Student: The target is a pyridoxamine 5'-phosphate oxidase N-terminal domain-containing protein from Clostridium.

Target sequence: MDICKYRKLYTNEITSIINTKKICNLGSINSGVADITPMWYIFESDNDNNLSFYFINMNDEVNLKNLKETDKVCIAFENYILDFYMGAYQSVTAHGTVHLVTDFSEKEYILGKFRKKYSIEECQKKTSGFTYIKVFIDDISGRQY

Starting minibinder: NKKEARIYQAAMRASGKAEHDLSILEFLIEMLERNGLDGKVVKALKKEYRRLEKESEAATKIITSILKNN

Here is the predicted structure of the unmutated complex.
Amino acid sequence: MDICKYRKLYTNEITSIINTKKICNLGSINSGVADITPMWYIFESDNDNNLSFYFINMNDEVNLKNLKETDKVCIAFENYILDFYMGAYQSVTAHGTVHLVTDFSEKEYILGKFRKKYSIEECQKKTSGFTYIKVFIDDISGRQY
Amino acid sequence: NKKEARIYQAAMRASGKAEHDLSILEFLIEMLERNGLDGKVVKALKKEYRRLEKESEAATKIITSILKNN
Repeated sequence: MDICKYRKLYTNEITSIINTKKICNLGSINSGVADITPMWYIFESDNDNNLSFYFINMNDEVNLKNLKETDKVCIAFENYILDFYMGAYQSVTAHGTVHLVTDFSEKEYILGKFRKKYSIEECQKKTSGFTYIKVFIDDISGRQY
Repeated sequence: NKKEARIYQAAMRASGKAEHDLSILEFLIEMLERNGLDGKVVKALKKEYRRLEKESEAATKIITSILKNN
């Protein structure tokens, strides 16, 4: 059996995949062990073409412990497309650096983005029990097989 | 609190599993229909698709309820 061949995805293909998915797979290191967690996310490009992901997670001890061990994460997507009568598989892999969001105004901005994407109704109180995370993307690539 | 965090994480995993399965079913249904195989199998897959949609909606409601701080 031949080794599976692939082509690199163009940037517009990568962003199309990211902008159409509800869930990403967040890879992190937890106590020296790799962990993969499905997460809701917001994806953005700034004025300088820097790419970022935002996450909102509970102030659970596990998430805070992961940040203290390493600030590097992996974010992955998969997609299936139909080309004529044949299926094709696409993957996107991004590597990034995690920063905690502490600014109240930035938290409100992030929450507003999540409310729109996931149809979250008005929040009655501040999300003080949540950790807001920004991931600055260091590199991103995609493949189609 | 810790109990709420575990429920949030479980709902997020349930959402992820359901959305993964929905994407595969959507692809399979489209493939079969495009090839003219719109019969018993497609009807069964569409029924499973609707069931998984309800699971995804249920997980979403849990996540959104917790994000509203209750």

Tutor: Every structure and outcome here is a computed prediction, not a measurement.

Student: The first round is Glu19→Arg. What does that glutamate touch?

Tutor: It lies against target Lys22 and Ile23, forming a salt bridge with the lysine. The replacement is predicted to be deleterious. Arginine keeps only Ile23, and binder Thr60 loses its hydrogen bond to Lys22. A positive charge probably suits this lysine's neighborhood poorly.

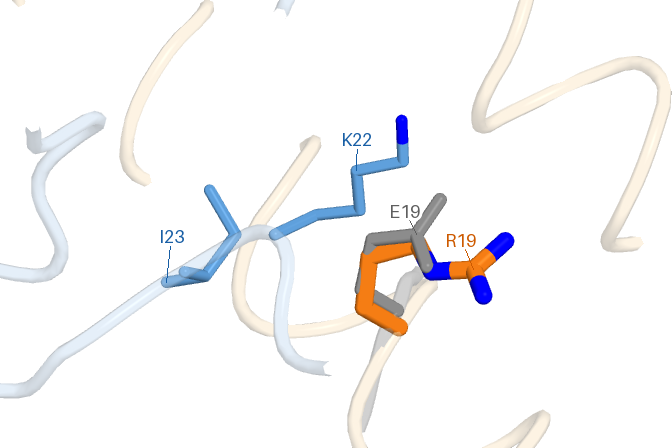
Glu19→Arg beside Lys22 and Ile23, with the old side chain gray, the new one orange and target residues blue. The close-ups each come from a single predicted structure, whose polar contacts are dashed; the description keeps to bonds found in a majority of the models.

Student: What about Gly16→Asp + Met31→Gln?

Tutor: Gly16 grazes target Ile23 and Pro38, while Met31 rests on Leu82. This design is expected to be a far weaker binder, with no reliable placement on the target. Aspartate may crowd a tight spot, or glutamine may be too polar for Leu82; the pair leaves that open.

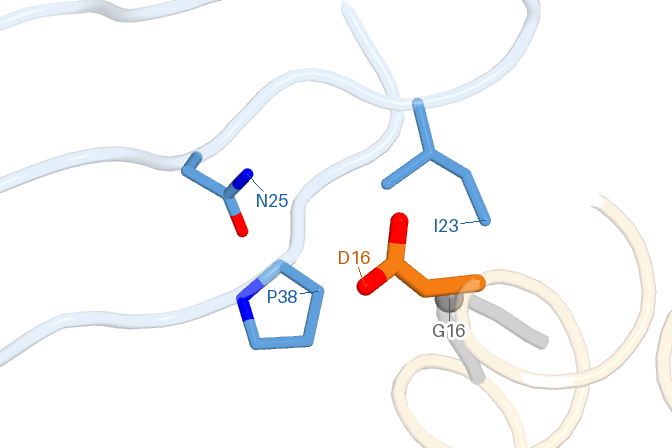
Gly16→Asp with target Ile23, Asn25 and Pro38.

Student: Lys68 makes a salt bridge with target Glu121. How does Lys68→Tyr fare?

Tutor: It is predicted to bind more weakly. Tyrosine trades Glu121 for Cys123, and its bulky ring may fit this target loop poorly.

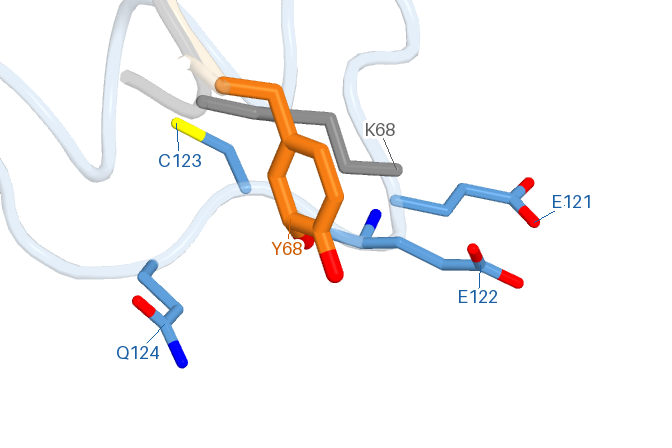
Lys68→Tyr with target Glu121, Glu122, Cys123 and Gln124.

Student: And Ala5→Glu, where alanine sits against target Met58 and Asp60?

Tutor: That is predicted to be deleterious. The modelled pose is uncertain, but a larger, negative side chain could be repelled by Asp60.

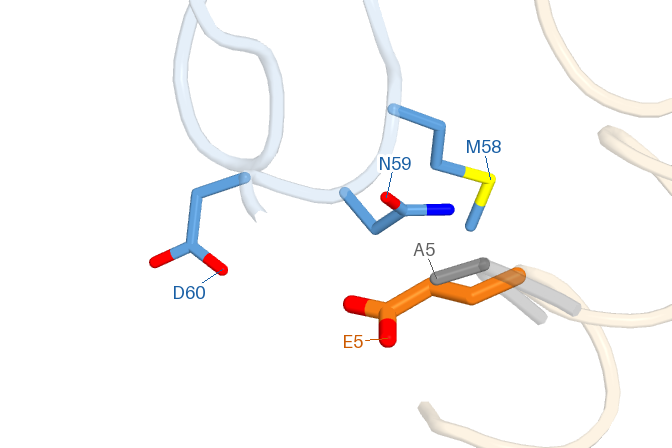
Ala5→Glu with target Met58, Asn59 and Asp60.

Student: Next comes Tyr8→Met + Thr60→His.

Tutor: Tyr8 hydrogen-bonds to the backbone of target Ile56 and touches Asn57, Met58 and Phe130. Thr60 meets Trp40 and hydrogen-bonds to Lys22. A weaker binder is expected. Methionine keeps only Met58, while histidine retains Trp40 and bonds to the Tyr118 backbone. The salt bridges from binder Glu19 and Lys68 also disappear. Losing tyrosine's contacts is a plausible cause, though not an isolated one.

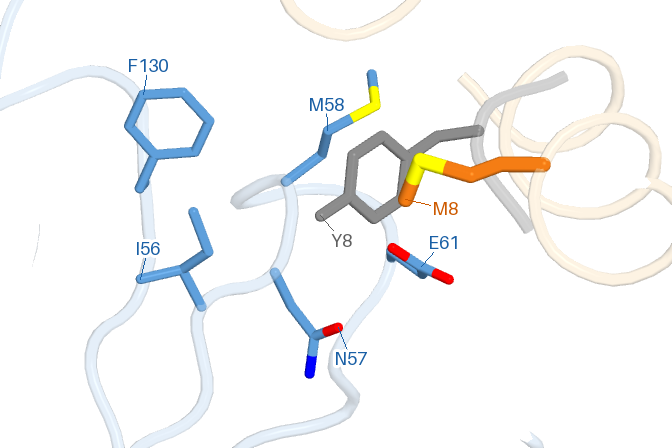
Tyr8→Met with target Ile56, Asn57, Met58 and Phe130.

Student: What does Tyr8→Leu do alone, at that same site?

Tutor: It is predicted to bind much more weakly, and no dependable pose emerges. Like methionine, leucine lacks the ring and hydroxyl, suggesting that hydrophobicity alone is insufficient here.

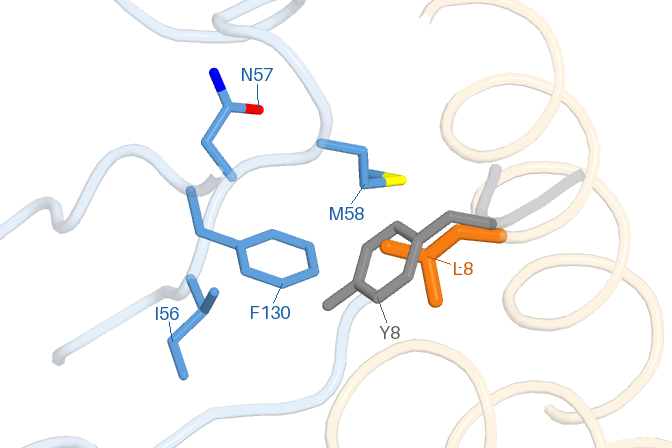
Tyr8→Leu with target Ile56, Asn57, Met58 and Phe130.

Student: Phe27 covers target Tyr80, Ile81, Leu82 and Gly87. What happens with Phe27→Ala?

Tutor: The replacement is predicted to be deleterious. Alanine reaches only Leu82, which binder Glu30 and Arg34 stop touching. Despite new contacts around target Phe84, a methyl group seems too small to cover this patch.

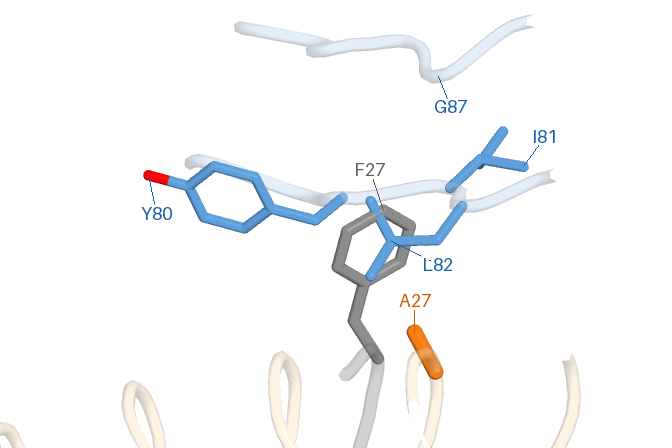
Phe27→Ala with target Tyr80, Ile81, Leu82 and Gly87.

Student: And Leu67→Gln?

Tutor: Leu67 nestles against target Trp40 and Phe130. The variant is expected to be a much weaker binder and has no trustworthy pose. Burying a polar amide among these aromatic rings is probably costly.

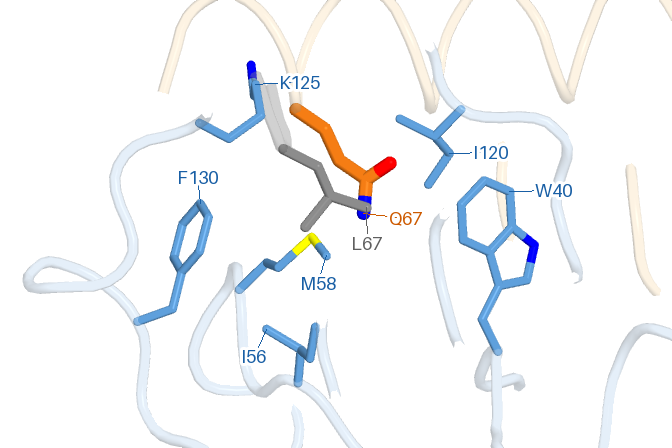
Leu67→Gln with target Trp40, Ile56, Ile120 and Phe130.

Student: How about Arg34→Glu + Asn69→Phe?

Tutor: Arg34 leans on target Leu82, and Asn69 skims Cys123 and Lys125 through Thr127. Together the replacements are predicted to be deleterious. Glutamate touches Leu82 and Tyr85, phenylalanine reaches Leu111 and Phe130, and binder Glu30 loses Leu82. These contacts do not readily explain the result.

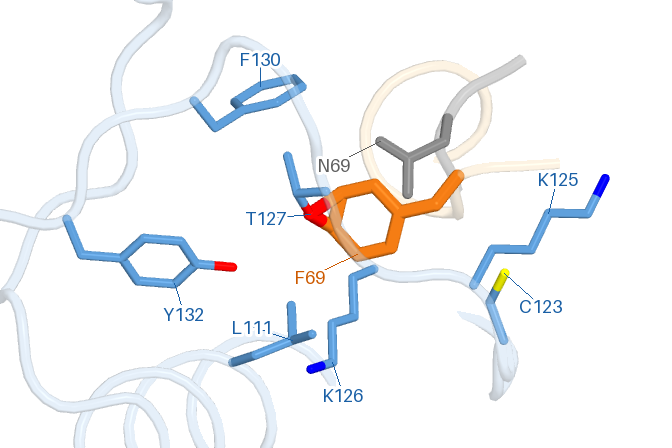
Asn69→Phe with target Leu111, Cys123, Lys126 and Phe130.

Student: Ile66 rests on target Met58. What does Ile66→Leu do?

Tutor: It is predicted to be beneficial, so this design becomes the parent sequence. Leucine only brushes target Phe130, so contacts offer little explanation. Its greater preference for helices may help.

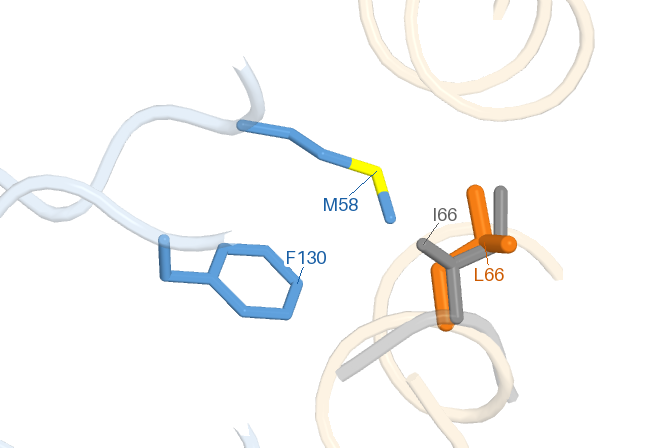
Ile66→Leu with target Met58 and Phe130.

Student: On that parent sequence, what about Asn1→Leu + Leu67→Ile?

Tutor: Asn1 has no lasting target contact, and Leu67 lies against Trp40 and Phe130. The design is predicted to bind more tightly, and both replacements carry forward. Leu1 just grazes target Asn59, while Ile67 keeps both aromatics and adds Ile56 and Ile120. Binder Asn70 gains Met58 and backbone hydrogen bonds with Ser128 and Gly129. A better-filled hydrophobic pocket is plausible, but neither replacement is tested alone.

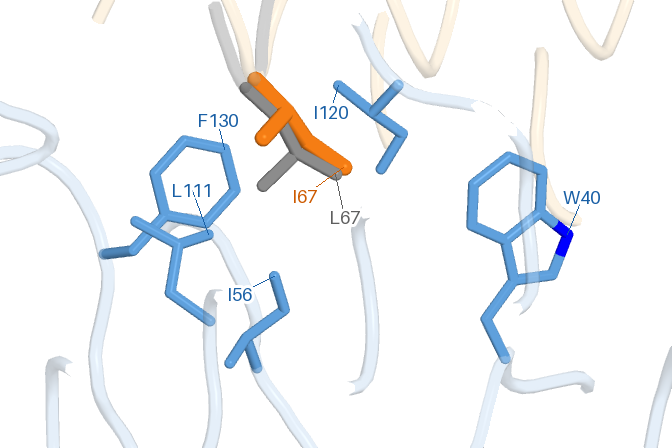
Leu67→Ile with target Trp40, Ile56, Ile120 and Phe130.

Student: Then Met31→Ile + Leu66→Phe?

Tutor: In the current parent sequence, Met31 touches target Leu82 and Leu66 touches Met58. A far weaker binder is expected. Both new residues keep those partners, but binder Tyr8 loses its Ile56 hydrogen bond and Phe130 contact, turning toward Asn59 and Glu61. The added ring might displace it, although Ile31 could also contribute.

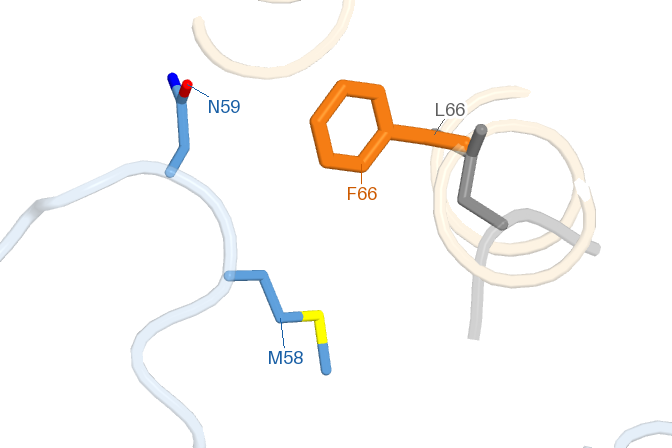
Leu66→Phe with target Met58 and Asn59.

Student: What comes of Thr60→His + Lys68→Ala?

Tutor: Thr60 contacts target Trp40 and Lys22; Lys68 touches Cys123 and pairs with Glu121. The combination is predicted to be beneficial and becomes the parent sequence. Histidine lies against Trp40 and Tyr118, hydrogen-bonding to the latter's backbone, while alanine only skims Ile120 through Gln124. The Glu121 salt bridge thus appears dispensable. Histidine's contacts may help, but it also appeared in the unfavorable pairing with Met8, so its own contribution is uncertain.

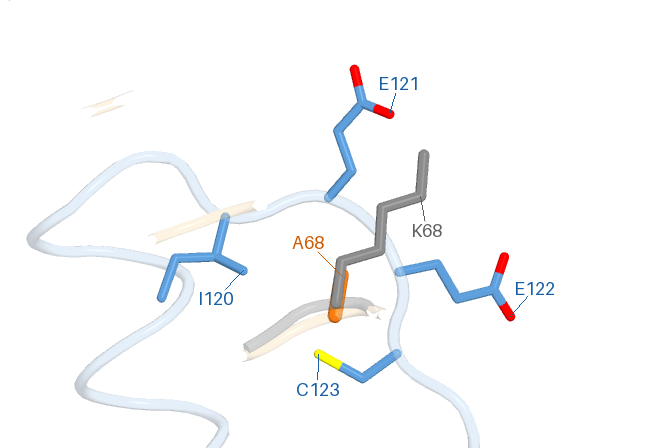
Lys68→Ala with target Ile120, Glu121, Glu122 and Cys123.

Student: Glu19 still touches target Ile23 and pairs with Lys22. How does Glu19→Gln fare?

Tutor: It is predicted to bind more weakly. Glutamine touches Lys21 and Ile23 and bonds to the backbone of Lys22 and Ile23, but the salt bridge goes, as does binder Tyr8's bond to Ile56. Taken with the arginine result, this suggests the negative charge matters.

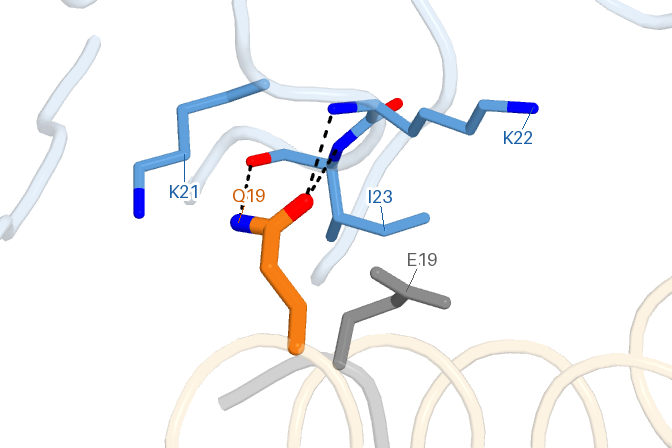
Glu19→Gln with target Lys21, Lys22 and Ile23.

Student: And Glu19→Gln + Lys40→Glu?

Tutor: Glu19 has its Lys22 salt bridge, while binder Lys40 makes no consistent target contact. The pair is predicted to be deleterious. Glutamine repeats its backbone bonds, and Glu40 finds no steady partner. Binder His20 gains target Glu78 and Tyr80, apparently without offsetting the lost charge pair.

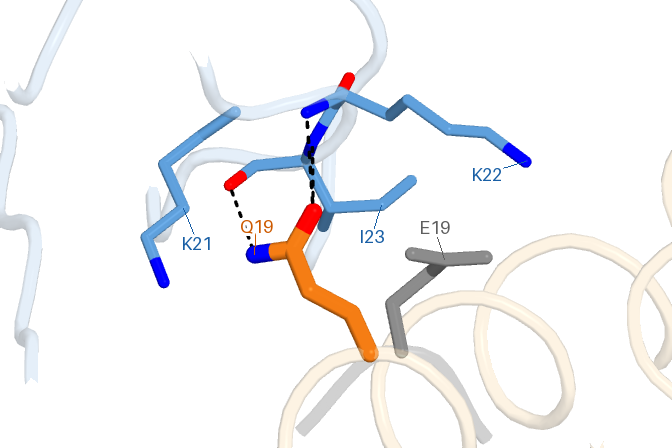
Glu19→Gln, from the pairing with Lys40→Glu, beside target Lys21, Lys22 and Ile23.

Student: What about Glu19→Gln + Arg34→Lys?

Tutor: Glu19 pairs with Lys22 as before. Arg34 now touches target Leu82 and Tyr85 and hydrogen-bonds to the Phe84 backbone. This is expected to be a weaker binder. Glutamine again lacks the salt bridge, lysine keeps only Leu82, and binder Tyr8 loses Ile56 and Phe130. Since Gln19 is unfavorable alone, lysine's share is unclear.

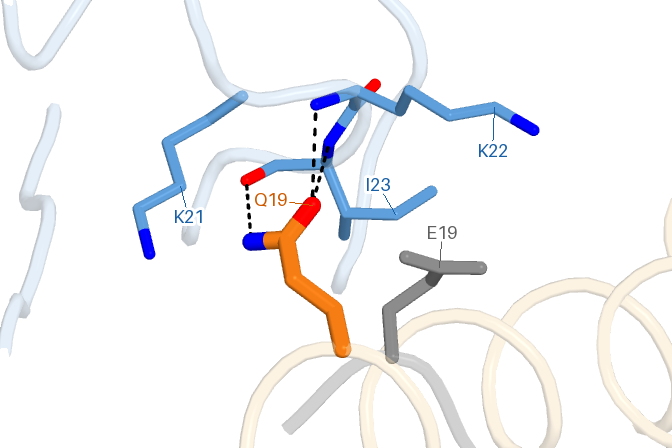
Glu19→Gln, from the pairing with Arg34→Lys, beside target Lys21, Lys22 and Ile23.

Student: And Phe27→Leu, on the target patch of Tyr80, Ile81, Leu82 and Gly87?

Tutor: It is predicted to be neutral, and the parent sequence keeps phenylalanine. Leucine reaches the same residues. Considering alanine too, this site seems to need hydrophobic bulk rather than aromaticity.

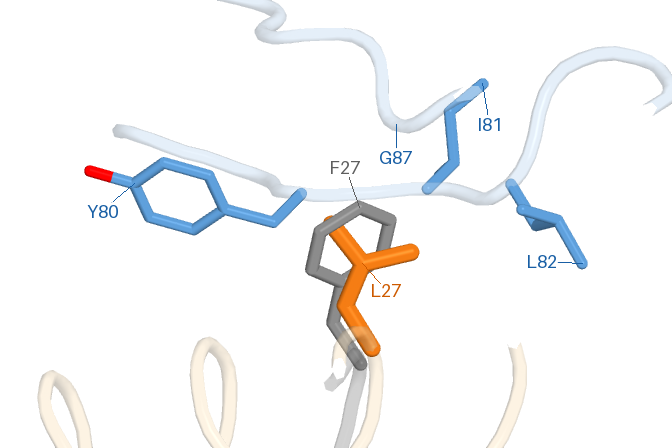
Phe27→Leu with target Tyr80, Ile81, Leu82 and Gly87.

Student: Which design comes out best overall?

Tutor: The one carrying Asn1→Leu + Thr60→His + Ile66→Leu + Leu67→Ile + Lys68→Ala. It is predicted to bind far more tightly than the starting design, with a confidently modelled interface.

Final sequence: LKKEARIYQAAMRASGKAEHDLSILEFLIEMLERNGLDGKVVKALKKEYRRLEKESEAAHKIITSLIANN

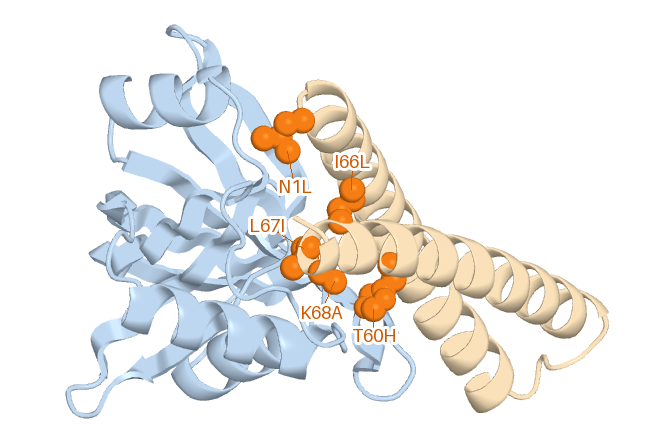
The final complex, with the target pale blue, the binder pale orange and side chains that differ from the start as orange spheres.

Student: So what does this target want from a binder?

Tutor: On the binder's first helix, the predictions favor tyrosine at position 8 to reach the target's Ile56 backbone and Phe130, glutamate at 19 facing Lys22, and a sizeable hydrophobic residue at 27 over Tyr80 and Leu82. On the second helix, they favor leucine at 66 and an aliphatic side chain at 67, where isoleucine sits among target Trp40, Ile56, Ile120 and Phe130. His60 with Ala68 is favored as a pair.

They disfavor glutamate at binder position 5, leucine at 8, arginine or glutamine at 19, alanine at 27, glutamine at 67 and tyrosine at 68. Aspartate at 16, phenylalanine at 66 or 69, and changes at 31 or 34 warrant caution, though the evidence against them comes only from combinations.